Researcher: The target is a 3-hydroxymyristoyl/3-hydroxydecanoyl-(acyl carrier protein) dehydratase from Flavobacteriaceae: MLMVTKIIDLNKETVTTEFKVTEDCIFVKDNNFTESGIIENAAQSCSAIVGQDFFAADDLEGEGNSVIGFISGIKRANIFLLPRTGDTLTTKAKLLSNYSSGNFSICTMECKIYTEKELVADCILNFLIQEV

The starting design is an 89-residue minibinder: ESYFKIFTLDGLRFLIRYTPYGAQAVPIDYEEDENILAVLVRIDPETKRILSVLIITMDGKEIVTDEVHTAEELKEFLKKHGVTFFFDR

A model of the two together, with the target as the first chain:
Amino acid sequence: MLMVTKIIDLNKETVTTEFKVTEDCIFVKDNNFTESGIIENAAQSCSAIVGQDFFAADDLEGEGNSVIGFISGIKRANIFLLPRTGDTLTTKAKLLSNYSSGNFSICTMECKIYTEKELVADCILNFLIQEV
Amino acid sequence: ESYFKIFTLDGLRFLIRYTPYGAQAVPIDYEEDENILAVLVRIDPETKRILSVLIITMDGKEIVTDEVHTAEELKEFLKKHGVTFFFDR
Repeated sequence: MLMVTKIIDLNKETVTTEFKVTEDCIFVKDNNFTESGIIENAAQSCSAIVGQDFFAADDLEGEGNSVIGFISGIKRANIFLLPRTGDTLTTKAKLLSNYSSGNFSICTMECKIYTEKELVADCILNFLIQEV
Repeated sequence: ESYFKIFTLDGLRFLIRYTPYGAQAVPIDYEEDENILAVLVRIDPETKRILSVLIITMDGKEIVTDEVHTAEELKEFLKKHGVTFFFDR
């Protein structure tokens, strides 16, 4: 299930996404969007930065989905409050570093998640991306 | 299909994804030496026992053990290889 409703802004180093927390979301419990849902939203938002580069290469064939990436770790995860059903999350992710070695790339990304003007979470994620 | 969850084992936090033969987990709130690429932990979802640990280095070398089964053993093993958790309670 996608934890990103739409991408607002995207370039090679940053992304801004929105996500509407609906009552049928699998990460909603007792009208609260859980910590796991927050992390899933962050991960899916960050993957747009990584996928942007690979999707540009794959668009020529129209099947682009050869990028296999996974979170290799979360170096910091600070969750300050839980959003509620009906809230819209704004997630801003920024590429901090990108290193390529052979057929692997390692990306470290800062991700900040807001509801309206309040900071919900601040994380630093490591992604390991394998060329397929 | 599958999605991530936060899982806590004796104060250590992991981002985990469940499978029929174990849960694949990566650490939360940790630091690592520059030569470390990734740490992957497989955990039995029913017993909460660590089944295996895989450390991948930046040059692609793999350090594997199936002799680490508890959070304390995991902390010791990872520290020897340059990985340390923060807030390990």

Modeller: All the structures and outcomes here are computational predictions, judged at the binding interface, rather than measurements.

Researcher: What does L40M do in the binder's fifth strand?

Modeller: Leu40 rests against the target's Phe70. With methionine there, predicted binding is essentially unchanged. Met40 meets the same ring, so one flexible hydrophobic side chain seems to stand in for another of similar size. The starting design is kept.

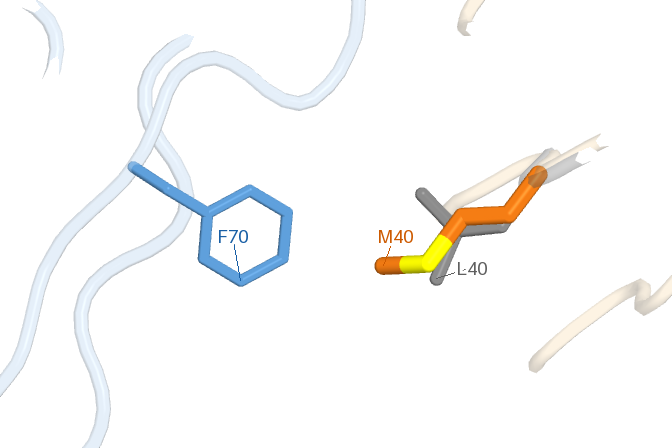
L40M beside the target's Phe70, with the old side chain in gray, the new one in orange and the target in blue. Each close-up shows one of several predicted models, with close polar atoms joined by dashes; the text follows the consensus of the predictions, so the two can differ.

Researcher: And L37W, in the same strand?

Modeller: Leu37 sits against the target's Ile106 and Leu128. This mutant ranks worse, so leucine stays. The binder cannot be placed reliably on the target, which leaves the tryptophan's contacts unknown. Its rigid double ring may be too bulky for a patch that accommodates leucine.

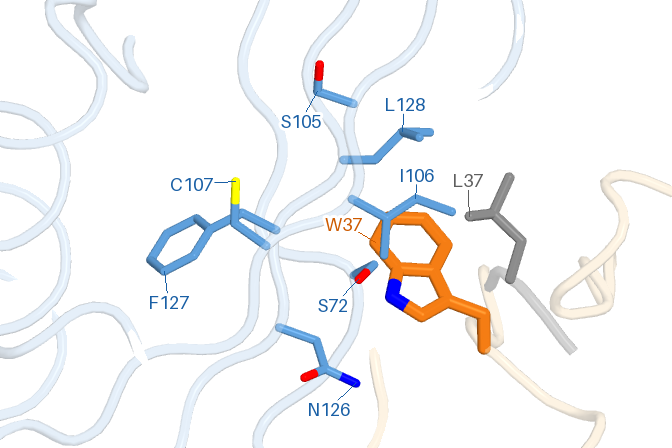
L37W, with nearby target residues including Ile106, Asn126 and Leu128.

Researcher: What happens with D29L?

Modeller: Asp29 lies in a binder loop. It shares a backbone-to-backbone hydrogen bond with the target's Ile74 and also bonds to the backbone of the target's Ala77. Predicted binding is far weaker with leucine, and no dependable arrangement of the complex emerges. A leucine side chain cannot form hydrogen bonds, so losing the link to Ala77 is a plausible cause.

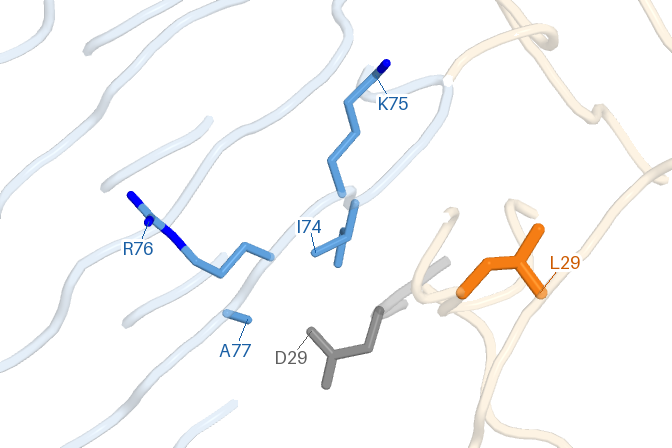
D29L alongside the target's Ile74, Lys75, Arg76 and Ala77.

Researcher: How about V26Q, in the binder's third strand?

Modeller: Val26 lies against the target's Ser72 and Gly73. The mutation is predicted to impair binding severely, and the binder's position becomes uncertain. Valine is compact and favors strands, so it probably fits closely over these small residues, where the longer, polar glutamine would struggle to find room.

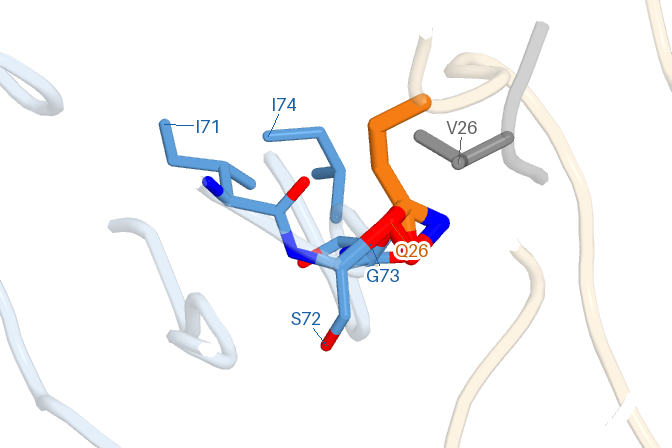
V26Q next to the target strand from Ile71 to Ile74.

Researcher: Back at binder position 40, what does L40F give?

Modeller: The leucine's partner is again the target's Phe70. This mutant ranks better and becomes the best design so far. Phe40 keeps that partner, and contact between two aromatic rings may offer more than leucine or methionine can. The gain comes even though the backbone of the binder's Phe4 loses a hydrogen bond to the target's Glu40.

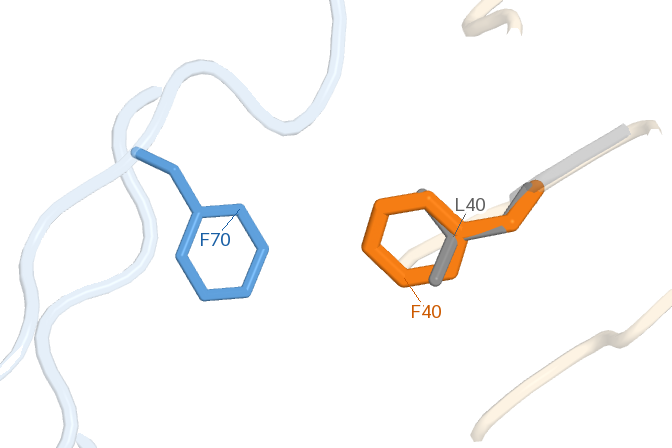
L40F beside the target's Phe70.

Researcher: With Phe40 in place, what about K5D?

Modeller: Lys5, in the binder's first strand, only grazes the target's Ser36. Aspartate is predicted to stabilize the complex, and K5D is carried forward with L40F. Asp5 makes a hydrogen bond to Ser36, probably because its short side chain puts an acceptor within easy reach. That bond appears to outweigh a lost contact between the binder's Tyr3 and the target's Phe27.

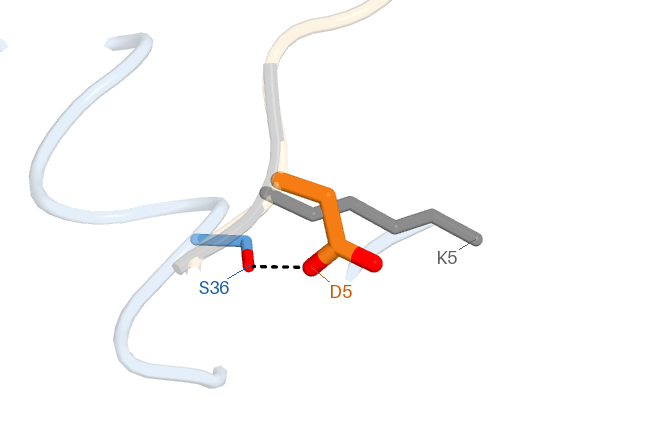
K5D beside the target's Ser36.

Researcher: What if the binder's ring at position 40 grows, with F40W?

Modeller: Phe40 leans on the target's Phe70, and replacing it weakens predicted binding. Trp40 gives up that contact and merely brushes the target's Ile71, Ser72 and Leu128, suggesting that the larger ring cannot settle in the same place. Elsewhere, binder Tyr3 regains target Phe27, and binder Glu31 forms a salt bridge with target Arg76, but these apparently do not compensate. Phe40 stays.

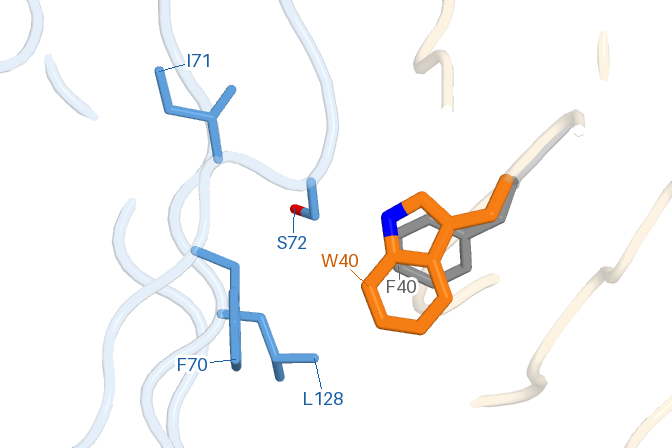
F40W among the target's Phe70, Ile71, Ser72 and Leu128.

Researcher: How does E1F fare, at the binder's N-terminus?

Modeller: Glu1 has only a glancing contact with the target's Met1. The mutant ranks about level with the best design so far and is not kept. Phe1 does settle against Met1, but chain ends tend to be mobile, so a contact between two of them may be worth little.

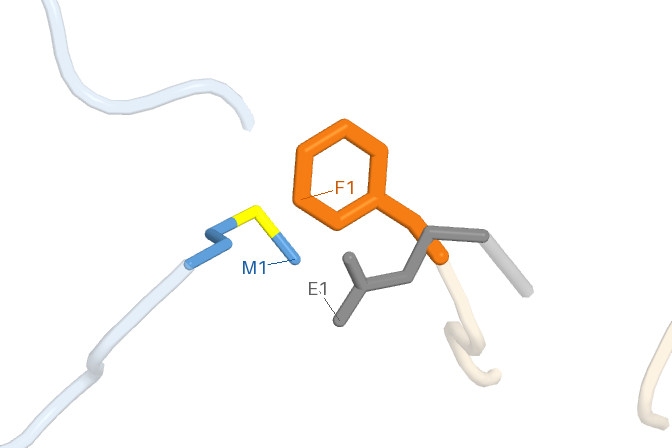
E1F near the target's Met1.

Researcher: And L15S, in the binder's second strand?

Modeller: Leu15 nestles among the target's Ile39, Ile71 and Ile74. Serine is predicted to destabilize the complex greatly. Ser15 retains just a faint contact with Ile74, and the binder's Arg13 loses its hydrogen bond to the backbone of target Ala77, although binder Phe40 picks up target Ser72. A small polar side chain most likely leaves the isoleucine cluster poorly covered.

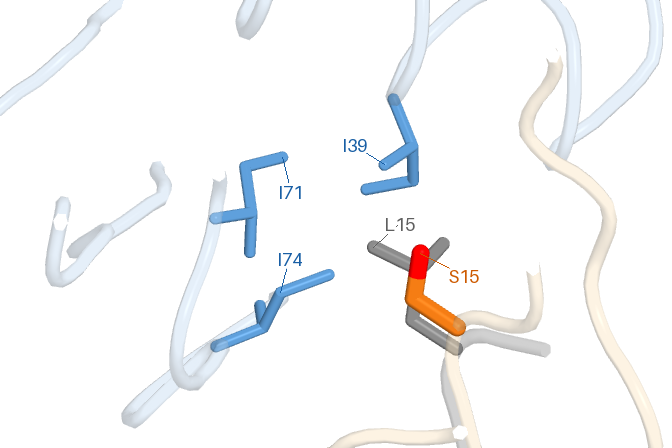
L15S facing the target's Ile39, Ile71 and Ile74.

Researcher: What does V26F do?

Modeller: The binder's Val26 covers the target's Ser72 and Gly73. This mutant ranks far worse, with no trustworthy placement from which to read contacts. Since both polar glutamine and hydrophobic phenylalanine fare badly here, size or shape is a likelier constraint than polarity alone.

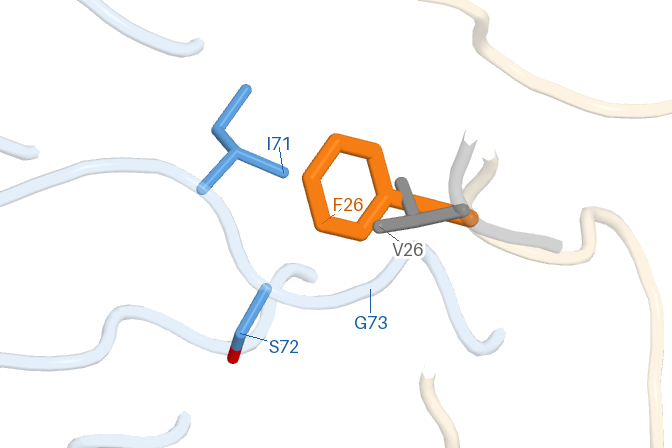
V26F next to the target's Ile71, Ser72 and Gly73.

Researcher: What about L15W?

Modeller: The binder's Leu15 touches the target's Ile39, Ile71 and Ile74, as before. Tryptophan is predicted to improve binding, making K5D/L15W/L40F the best design so far. Trp15 holds on to those isoleucines and also reaches the target's Ser36, while the binder's Phe4 loses contact with Ile71. Taken with the serine result, this suggests a roomy hydrophobic patch that rewards fuller coverage.

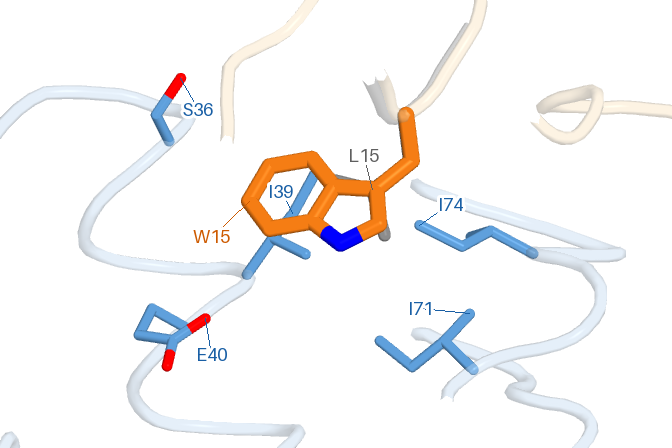
L15W among the target's Ser36, Ile39, Glu40, Ile71 and Ile74.

Researcher: How does Y30E compare, in the binder's fourth strand?

Modeller: Tyr30 lies along the target's Gly73, Ile74 and Lys75, and its backbone pairs with that of Lys75. Predicted binding is much weaker with glutamate, and the geometry of the complex is left unresolved. A negative charge near a lysine might look attractive, but it probably cannot replace a broad ring lying over the target strand.

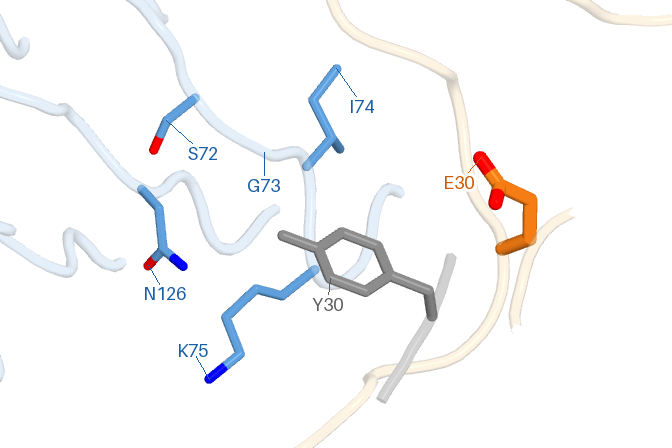
Y30E with the target's Ser72 to Lys75 and Asn126.

Researcher: And P27M, in the binder's third strand?

Modeller: Pro27 makes a main-chain hydrogen bond with the backbone of the target's Ile74. The mutant ranks far worse. Met27 keeps that bond, so the local contacts do not explain the result. Farther away, binder Ile6 leaves target Ile39 and binder Glu32 loses its hydrogen bond to target Asn126, while the binder's Phe4 and Phe40 gain the target's Glu40 and Leu128, respectively. Proline's rigidity may help set how the whole binder sits.

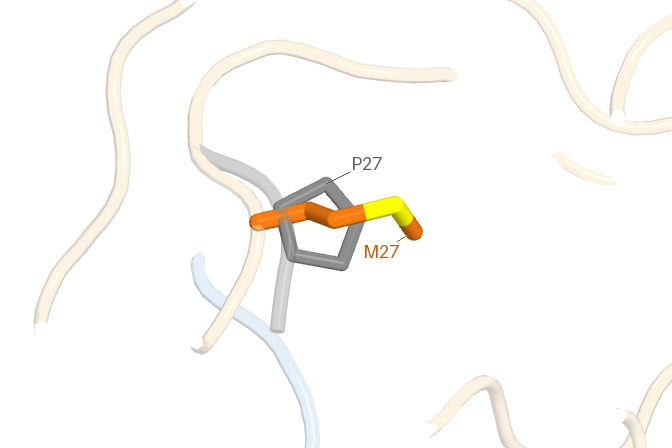
P27M, with no target residue close enough to be drawn.

Researcher: What happens with Y30S?

Modeller: The binder's Tyr30 spans the target's Gly73 to Lys75, with a backbone hydrogen bond to Lys75. Serine is predicted to impair binding sharply, and its contacts cannot be assigned with confidence. It offers a hydroxyl, as tyrosine does, but like glutamate it lacks the ring, which points to the aromatic surface as the important feature.

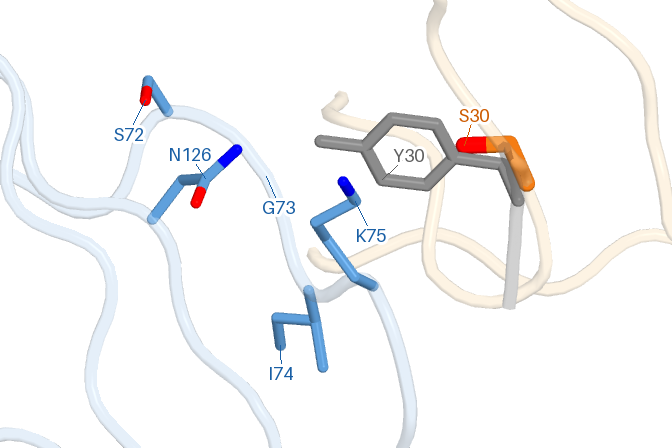
Y30S laid onto the earlier design's pose, with the target's Ser72 to Lys75 and Asn126.

Researcher: How about P27N?

Modeller: The binder's Pro27 meets the target's Ile74 backbone to backbone. With asparagine, the complex is predicted to be far less stable, and no reliable binding position is found. Asparagine and methionine differ in chemistry, but both free a backbone that proline restrains, which fits the idea of a shaping role.

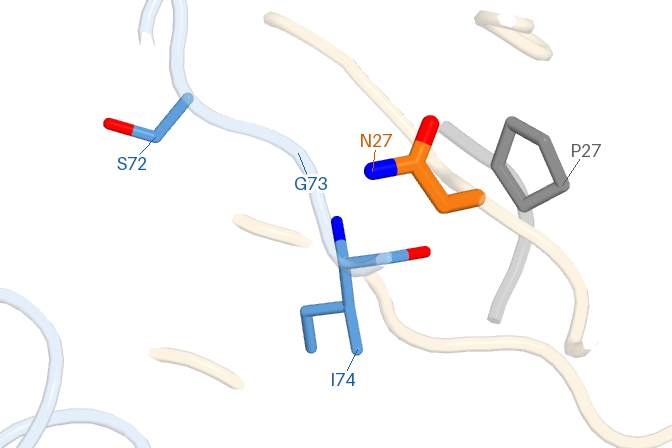
P27N near the target's Ser72, Gly73 and Ile74.

Researcher: What does R13A do, in the binder's second strand?

Modeller: In the best design so far, Arg13 forms a salt bridge with the target's Glu35 and a hydrogen bond to the backbone of the target's Ala77. The ranking hardly moves, and arginine is retained. Ala13 has no persistent contact with the target, so arginine's bonds may only just repay the cost of shedding water and immobilizing a long side chain.

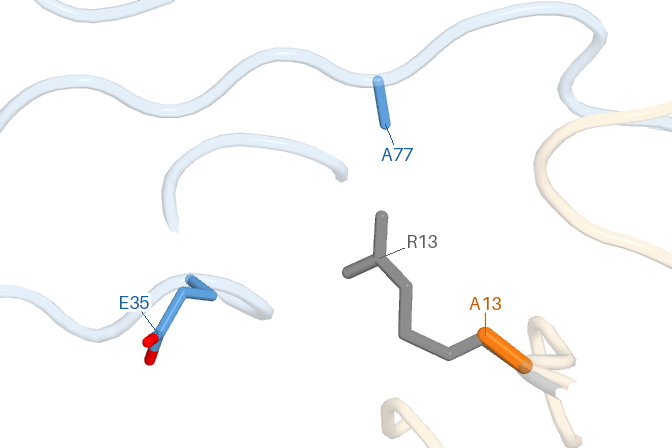
R13A with the target's Glu35 and Ala77.

Researcher: And F86Q?

Modeller: Phe86, in a binder loop, rests against the target's Arg76. Predicted binding stays about the same, so the mutation is not carried forward. Gln86 makes no lasting contact with the target, which suggests that the ring's contact contributes little.

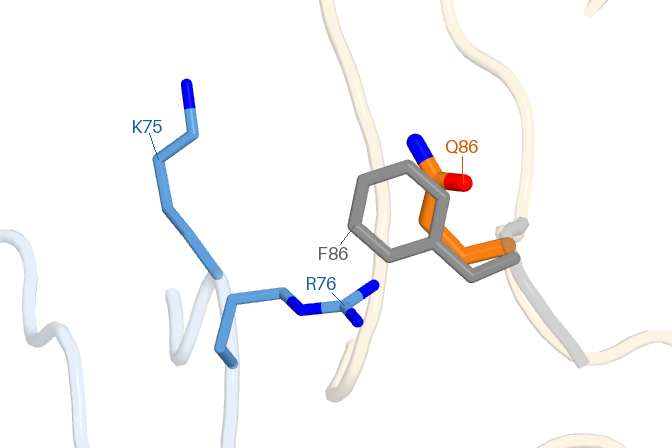
F86Q near the target's Lys75 and Arg76.

Researcher: Which design is best overall?

Modeller: K5D/L15W/L40F, which ranks far better than the start and has a confidently predicted interface. Its sequence is: ESYFDIFTLDGLRFWIRYTPYGAQAVPIDYEEDENILAVFVRIDPETKRILSVLIITMDGKEIVTDEVHTAEELKEFLKKHGVTFFFDR

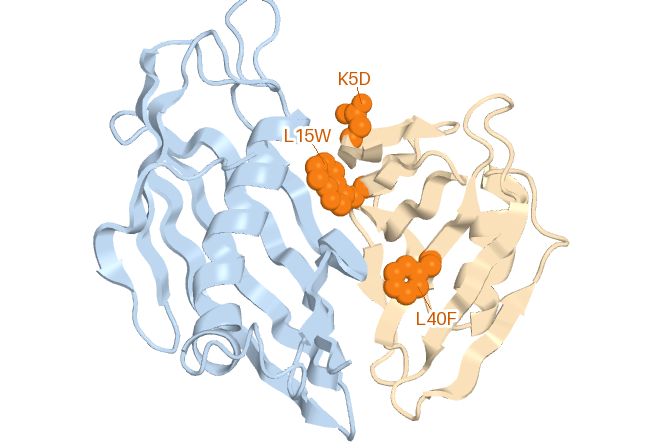
The whole final complex, with the target in pale blue, the binder in pale orange and the side chains changed by K5D/L15W/L40F as orange spheres.

Researcher: So what does this target want from a binder?

Modeller: The predictions favor a close fit along the target strand around Ser72 to Lys75. The binder's Pro27, Asp29 and Tyr30 supply backbone hydrogen bonds there, yet the side chains in this stretch matter too: compact valine at 26, rigid proline at 27, aspartate at 29 to reach the backbone of target Ala77, and an aromatic ring at 30.

Around that strand, they favor hydrophobic side chains sized to each patch. That means tryptophan at binder position 15 over the target's Ile39, Ile71 and Ile74, phenylalanine at 40 against the target's Phe70, and leucine at 37 against the target's Phe104, Ile106 and Leu128. A short hydrogen-bond acceptor at binder position 5 suits the target's Ser36, while binder positions 1, 13 and 86 tolerate the substitutions tried.

On the binder, the predictions argue against larger side chains at 26, tryptophan at 37 or 40, a small polar residue at 15, and giving up the proline at 27, the aspartate at 29 or the ring at 30.